A lysine stands out near the C-terminus of the DUF551 domain-containing protein from the Rhizobium/Agrobacterium group, offering a positive charge amid a largely nonpolar tail. This protein was the target for an antibody Fv, which was altered one mutant at a time. All structures were models, and computation, not experiment, decided whether a change strengthened, weakened or maintained binding.

Target sequence: MKWNSASNLPAERLVFLMFDHLASAQWVGYVNRDGICEWPEQVRGYRPTAWQEVIVDLTRIKAVGG

Starting antibody: VH: QVQLVQSGAEVKKPGASVKLSCKASGFTFTDSYISWVRQAPGQGLEWMGEIDPEDGETNYAQKFQGRVTITADTSTSTAYMELSSLRSEDTAVYYCARLRIYIDLRVPGPSFHAEFSWGQGTLVTVSS VL: DIQMTQSPSSLSASVGDKVTITCHASQGGLLLVAWYQQKPGKAPKPLIYAMDKLRSGVPSRFSGGGSGADYTLTISSLQPEDFATYYCQQYSLTPLTFGQGTKVEIK

Binder residues are labelled heavy or light and numbered sequentially along each chain, and all other residues belong to the target. Initially, heavy Asp52 and heavy Glu54 formed salt bridges with that lysine, Lys62, while heavy Glu50 paired with Arg60. Heavy CDR3 ran along the tail, and light CDR1 and CDR3 met the stretch from Glu53 to Asp57. Each mutant was built from and compared with the parent sequence, the best design up to that point.

## Mutant 1

In heavy Gly109Phe + light Ser92Gln, the glycine had no steady contact, whereas the serine lay against Ile55 and hydrogen-bonded to the backbones of Ile55 and Asp57. The predicted outcome, relative to the parent sequence, was a large loss. No reliable pose emerged. Glutamine may have crowded the serine's site, or phenylalanine may have distorted its loop.

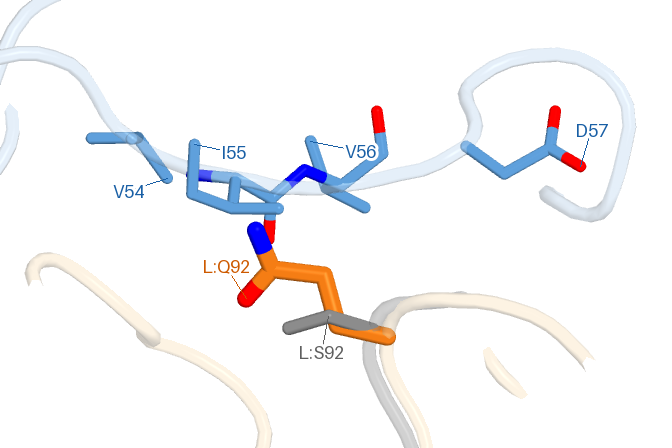
Light Ser92Gln is overlaid on the parent pose near Ile55 and Asp57, with the old side chain gray, the new one orange and target residues blue. Only one of the repeated predictions is pictured each time, with dashes for its possible hydrogen bonds; a bond that most other predictions lack is treated as absent in the text.

## Mutant 2

Heavy Asp104Ala + light Gly29Gln replaced an aspartate that grazed Gly65 and a glycine that brushed Met1, Gln52, Glu53 and Ile55. Predicted binding deteriorated. The complex could not be modelled confidently, leaving the cause open, although glycine does permit turns that other residues resist.

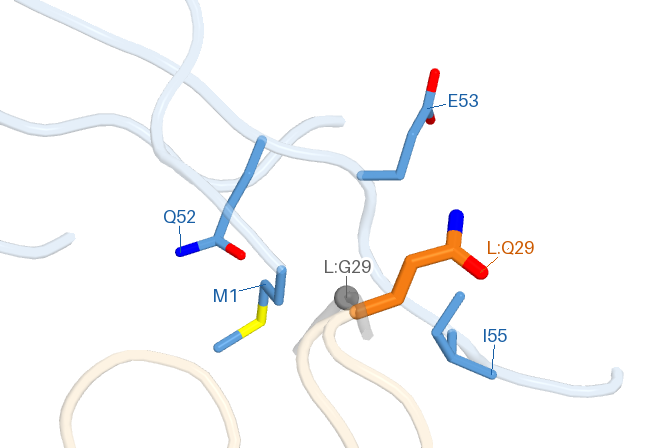
Light Gly29Gln is overlaid on the parent pose beside Met1, Gln52, Glu53 and Ile55.

## Mutant 3

Light Asp52Asn + light Lys53Ile removed charges from CDR2, neither in steady contact with the target. Afterwards the antibody likely bound far more tightly, and this became the parent sequence.

In a shifted pose, the asparagine hydrogen-bonded to the Gln26 backbone and rested on Trp27, while the isoleucine packed against Trp27, Trp39 and Pro40. Neutral side chains probably suited this aromatic patch because they cost less to strip of water.

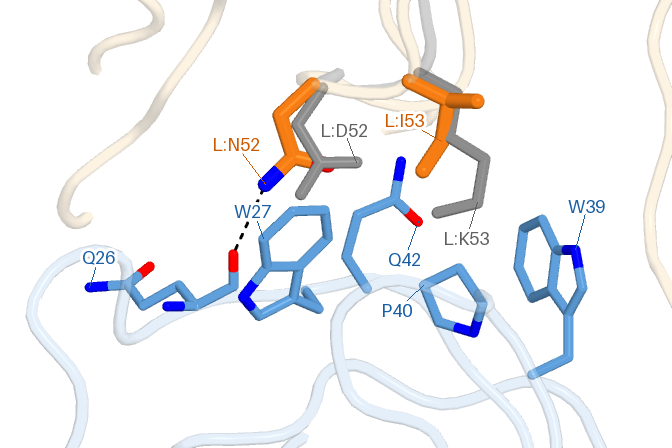
Light Asp52Asn + light Lys53Ile is shown in the new pose with Gln26, Trp27, Trp39 and Pro40.

## Mutant 4

Light Ser92Tyr + light Leu93Asp revisited the serine bonded to Ile55 and Asp57, along with a leucine that packed on both. The prediction was a much worse binder.

The tyrosine reached Phe16, Ile55 and Val56, but the Asp57 bond disappeared, as did the backbone bond between light Leu30 and Ile55. The aspartate made no steady contact. Bulk may have displaced CDR1, and Asp57 may have repelled the new acid.

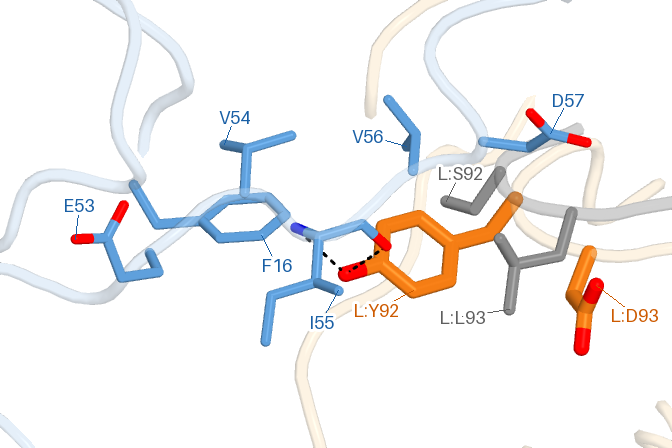
Light Ser92Tyr + light Leu93Asp appears beside Phe16, Ile55, Val56 and Asp57.

## Mutant 5

Heavy Leu105Tyr + light Ser92Asp changed a leucine whose backbone bonded to Val64, and again the serine at Ile55 and Asp57. Against the parent sequence, the computed result was a large loss.

The tyrosine kept its backbone bond and added packing on Ala63, Gly65 and Gly66. The aspartate moved to Val56, and light Leu30 again lost its bond to Ile55. Disruption of this backbone pairing plausibly outweighed anything gained at the tail.

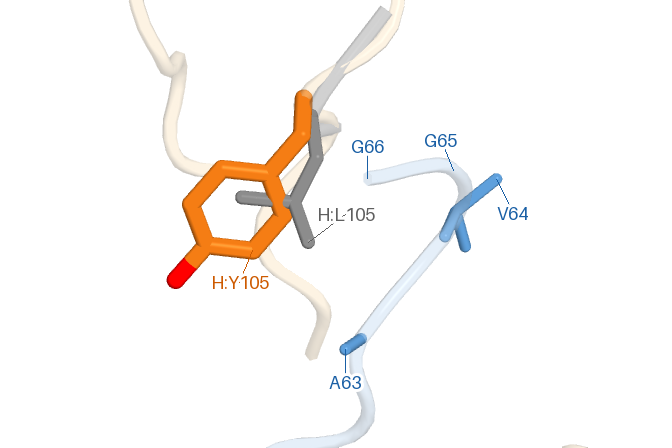
Heavy Leu105Tyr is shown with Ala63, Val64, Gly65 and Gly66.

## Mutant 6

Heavy Pro110Trp + light Leu32Phe enlarged a proline that skimmed Tyr30 and Trp39 and a leucine seated on Val28, Val54 and Val56. Modelled binding fell sharply, with no trustworthy pose. Either ring could have been too large for its site.

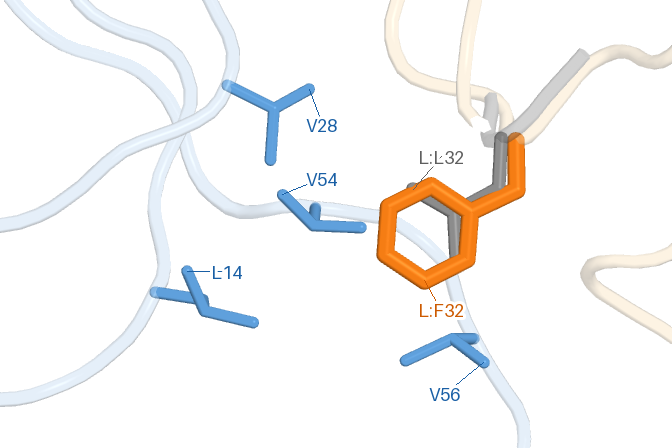
Light Leu32Phe is shown among Leu14, Val28, Val54 and Val56.

## Mutant 7

Light Asn52Asp + light Ile53Asn altered the pair that touched Gln26, Trp27, Trp39 and Pro40. The resulting antibody likely bound far more loosely. The pose shifted and neither new residue held a steady contact. This mirrored mutant 3, supporting the inference that the patch favored a neutral residue beside a hydrophobic one.

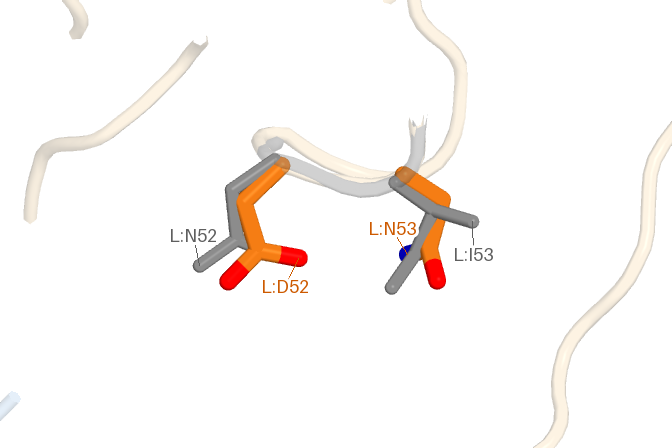
Light Asn52Asp + light Ile53Asn is shown in the new pose, with no target residue close enough to draw.

## Mutant 8

In heavy Tyr102Asp + light Leu30Ile, the tyrosine had packed on Lys62 and Val64. The leucine had touched Met1, Trp3, Phe16 and Gln52 and paired with the Ile55 backbone. This was predicted to be a better binder, and both changes were carried forward.

The aspartate stayed on Val64, and the isoleucine packed on Phe16 and Val54 while keeping the backbone bond. Its branched shape may have favored that extended pairing, and the acid may have complemented the basic tail, though no new salt bridge appeared.

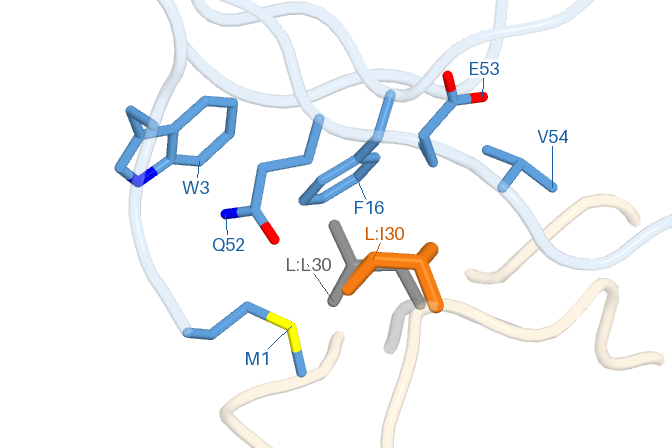
Light Leu30Ile is shown with Met1, Trp3, Phe16, Gln52 and Val54.

## Mutant 9

Heavy Asn59Thr + light Leu32Phe joined a position without steady contact to the leucine on Val28, Val54 and Val56. The expected outcome for binding was a large loss, and no dependable pose was found. Phenylalanine had now fared badly here with two different partners, suggesting that the valines left too little room for a ring.

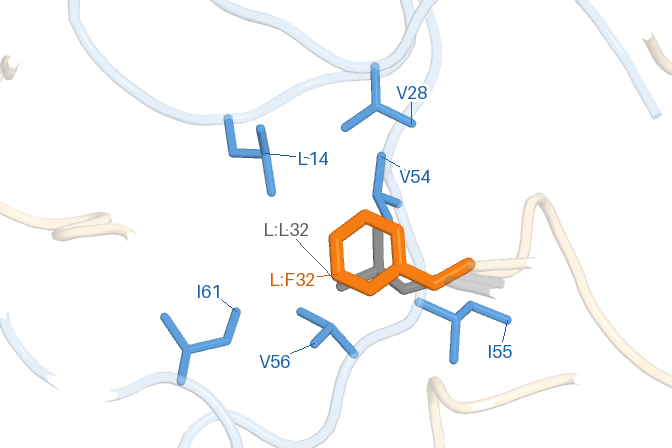
Light Leu32Phe is shown near Leu14, Val28, Val54, Val56 and Ile61.

## Mutant 10

Light Gly28Tyr + light Asn52Tyr replaced a glycine that grazed Ile55 and the asparagine that engaged Gln26 and Trp27. Relative to the parent sequence, predicted binding deteriorated greatly.

The pose shifted, with light Tyr28 on Met1 and light Tyr52 only brushing Gln26. Heavy Ile103 also lost its backbone bond to Lys62. The rings may have pushed the antibody out of position while sacrificing the asparagine's hydrogen bond.

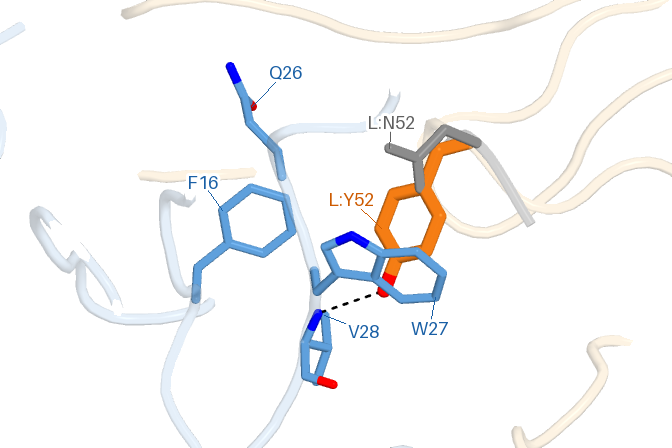
Light Asn52Tyr is shown beside Phe16, Gln26, Trp27 and Val28.

## Mutant 11

Light Tyr49Asp + light Leu93Ile changed a framework tyrosine resting on Trp39 and the leucine spanning Ile55 and Asp57. After these changes, the antibody likely bound much more weakly.

The aspartate had no steady contact, the isoleucine retained only Ile55, and light Ser92 stopped packing there. Trading an aromatic partner of Trp39 for a charge was probably costly, though the altered CDR3 packing may have contributed.

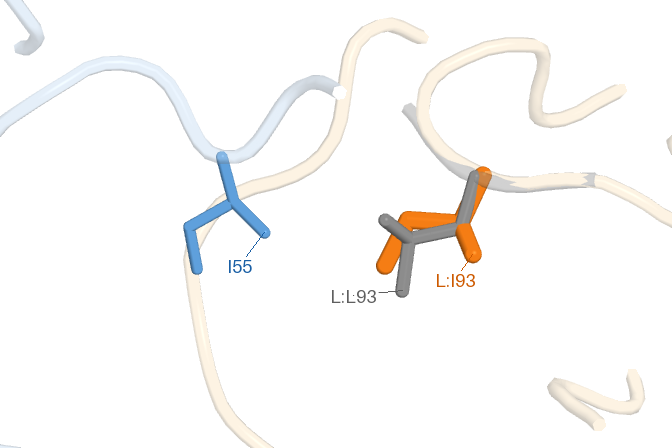
Light Leu93Ile is shown in the new pose next to Ile55.

## Mutant 12

Heavy Tyr33Ser + heavy Arg100Phe exchanged a tyrosine lying on Arg60 and Lys62 and an arginine that by then had no steady contact. The models indicated essentially no change in binding, so the parent sequence stayed.

The serine lost contact, but the phenylalanine packed on Lys62, and heavy Leu99 and light Leu96 engaged Arg60. One ring apparently compensated for the other against the lysine's hydrocarbon stem.

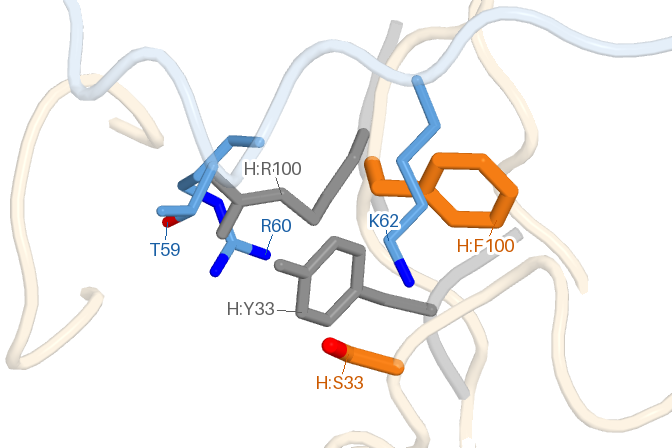
Heavy Tyr33Ser + heavy Arg100Phe appears with Thr59, Arg60 and Lys62.

## Mutant 13

In heavy Thr28Leu + light Ile53Tyr, the threonine had no steady contact and the isoleucine sat on Trp27, Trp39 and Pro40. Compared with the parent sequence, the predicted outcome was a loss.

The leucine remained unengaged. The tyrosine kept Trp39 and Pro40 but exchanged Trp27 for Gln42, suggesting that a compact aliphatic side chain fitted the tryptophans better.

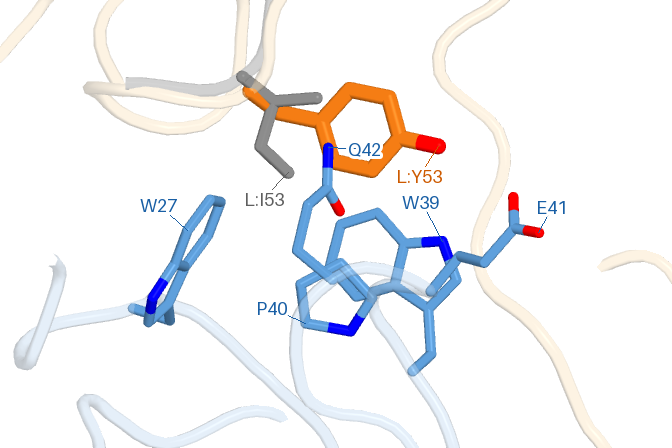
Light Ile53Tyr is shown with Trp27, Trp39, Pro40 and Gln42.

## Mutant 14

Heavy Ile101Leu + light Leu32Gln altered an isoleucine in marginal contact with Ile61 and Lys62, and the leucine on Val28, Val54 and Val56. Computed binding declined steeply.

In a shifted pose, heavy Leu101 packed on Arg60 and Ile61 and bonded to the Lys62 backbone, while heavy Ile103 lost its hold on Ile61 and Lys62. The glutamine kept only Val56. A polar amide was probably a poor match for the valine cluster.

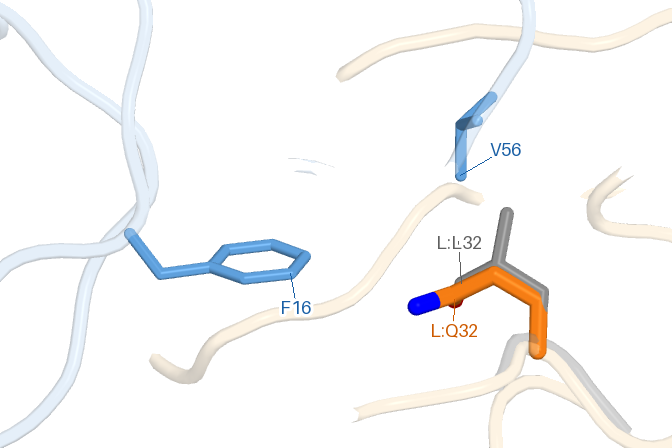
Light Leu32Gln is shown in the new pose with Phe16 and Val56.

## Mutant 15

Heavy Phe112Leu + light Ser92Glu changed a phenylalanine touching Leu14, Tyr30 and Trp39, plus the serine bonded to Ile55 and Asp57. This antibody likely bound far less tightly.

The pose moved, and the leucine retained only Leu14. The glutamate touched Ile55 without hydrogen bonding, and light Ile30 lost its backbone bond there. Every larger replacement for the serine had accompanied a predicted loss, implying a tight site, although the missing aromatic ring could also have mattered here.

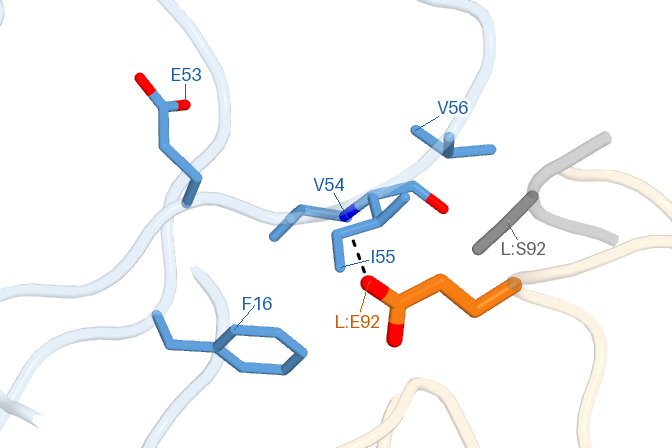
Light Ser92Glu is shown near Phe16, Val54, Ile55 and Val56.

## Mutant 16

Heavy Ile101Leu + heavy Asp104Gln replaced the isoleucine skimming Ile61 and Lys62 and an aspartate grazing Val64. The prediction was a better binder, which became the parent sequence.

The leucine again packed on Arg60 and Ile61 and paired with the Lys62 backbone. The glutamine's backbone hydrogen-bonded to Tyr30, and heavy Ile103 and heavy Leu105 settled on that ring. The loop seemed better seated, though neither change could be credited alone. The result also pointed to light Leu32Gln as the main liability in mutant 14.

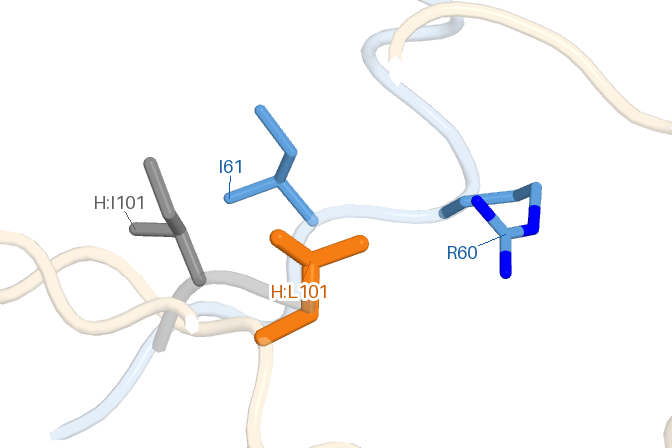
Heavy Ile101Leu is shown against Arg60 and Ile61.

## Mutant 17

Heavy Glu54Thr + heavy Leu99Phe changed a glutamate salt-bridged to Lys62 and a leucine that just reached Arg60. Predicted binding persisted about unchanged, and the parent sequence was kept.

The threonine hydrogen-bonded to Lys62, while the phenylalanine remained peripheral. Some bonds to Tyr30 gave way to others with Lys62 and Val64. A neutral partner may have sufficed because heavy Asp52 still balanced the lysine's charge.

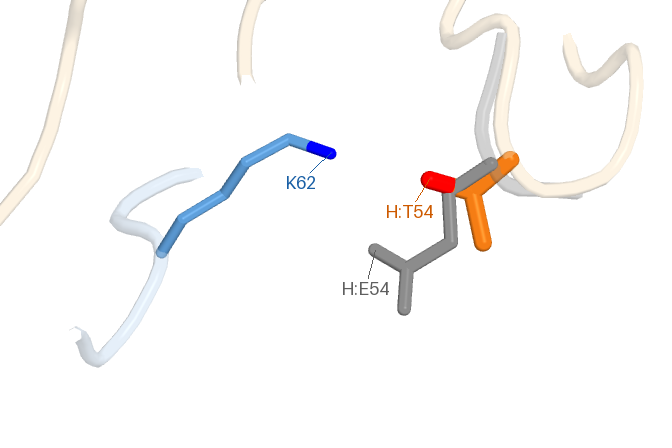
Heavy Glu54Thr is shown beside Lys62.

## What the predictions favor

The best design was mutant 16, confidently modelled and predicted to bind far better than the starting antibody. It carried heavy Ile101Leu + Tyr102Asp + Asp104Gln and light Leu30Ile + Asp52Asn + Lys53Ile.

Final antibody: VH: QVQLVQSGAEVKKPGASVKLSCKASGFTFTDSYISWVRQAPGQGLEWMGEIDPEDGETNYAQKFQGRVTITADTSTSTAYMELSSLRSEDTAVYYCARLRLDIQLRVPGPSFHAEFSWGQGTLVTVSS VL: DIQMTQSPSSLSASVGDKVTITCHASQGGILLVAWYQQKPGKAPKPLIYAMNILRSGVPSRFSGGGSGADYTLTISSLQPEDFATYYCQQYSLTPLTFGQGTKVEIK

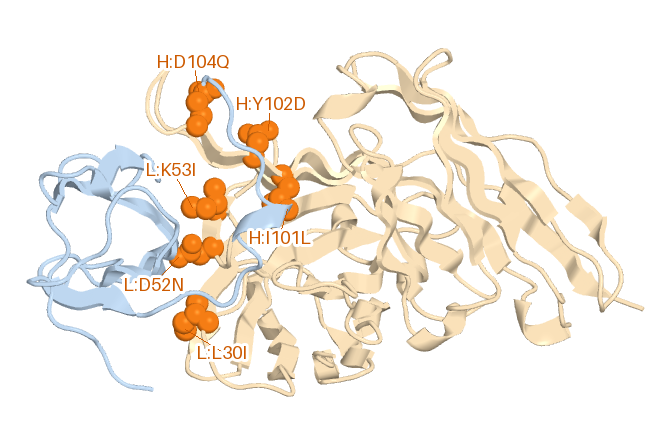
The final complex shows the target in pale blue, the binder in pale orange and the changed side chains as orange spheres.

Because changes came in pairs, preferences at single positions remained inferences. Along the target's tail, the predictions favored acidic partners for Arg60 and Lys62, at heavy 50 and 52, with glutamate or threonine at heavy 54. Aliphatic residues at heavy 101 and 103 covered Ile61 and paired with the tail's backbone, while heavy Gln104 bonded to Tyr30.

Across the nonpolar face, they favored isoleucine at light 30 against Phe16, leucine at light 32 among the valines, and a small serine at light 92 beside leucine at light 93, preserving the backbone bonds to Ile55 and Asp57. Around Gln26, Trp27 and Trp39, they preferred asparagine at light 52, isoleucine at light 53, and aromatic rings at light 49 and heavy 112.

They disfavored charges facing the tryptophans, bulky or polar replacements at light 32, tyrosine at light 52 or 53, and anything tried in place of light Ser92. New contacts tended not to pay when existing backbone hydrogen bonds were lost.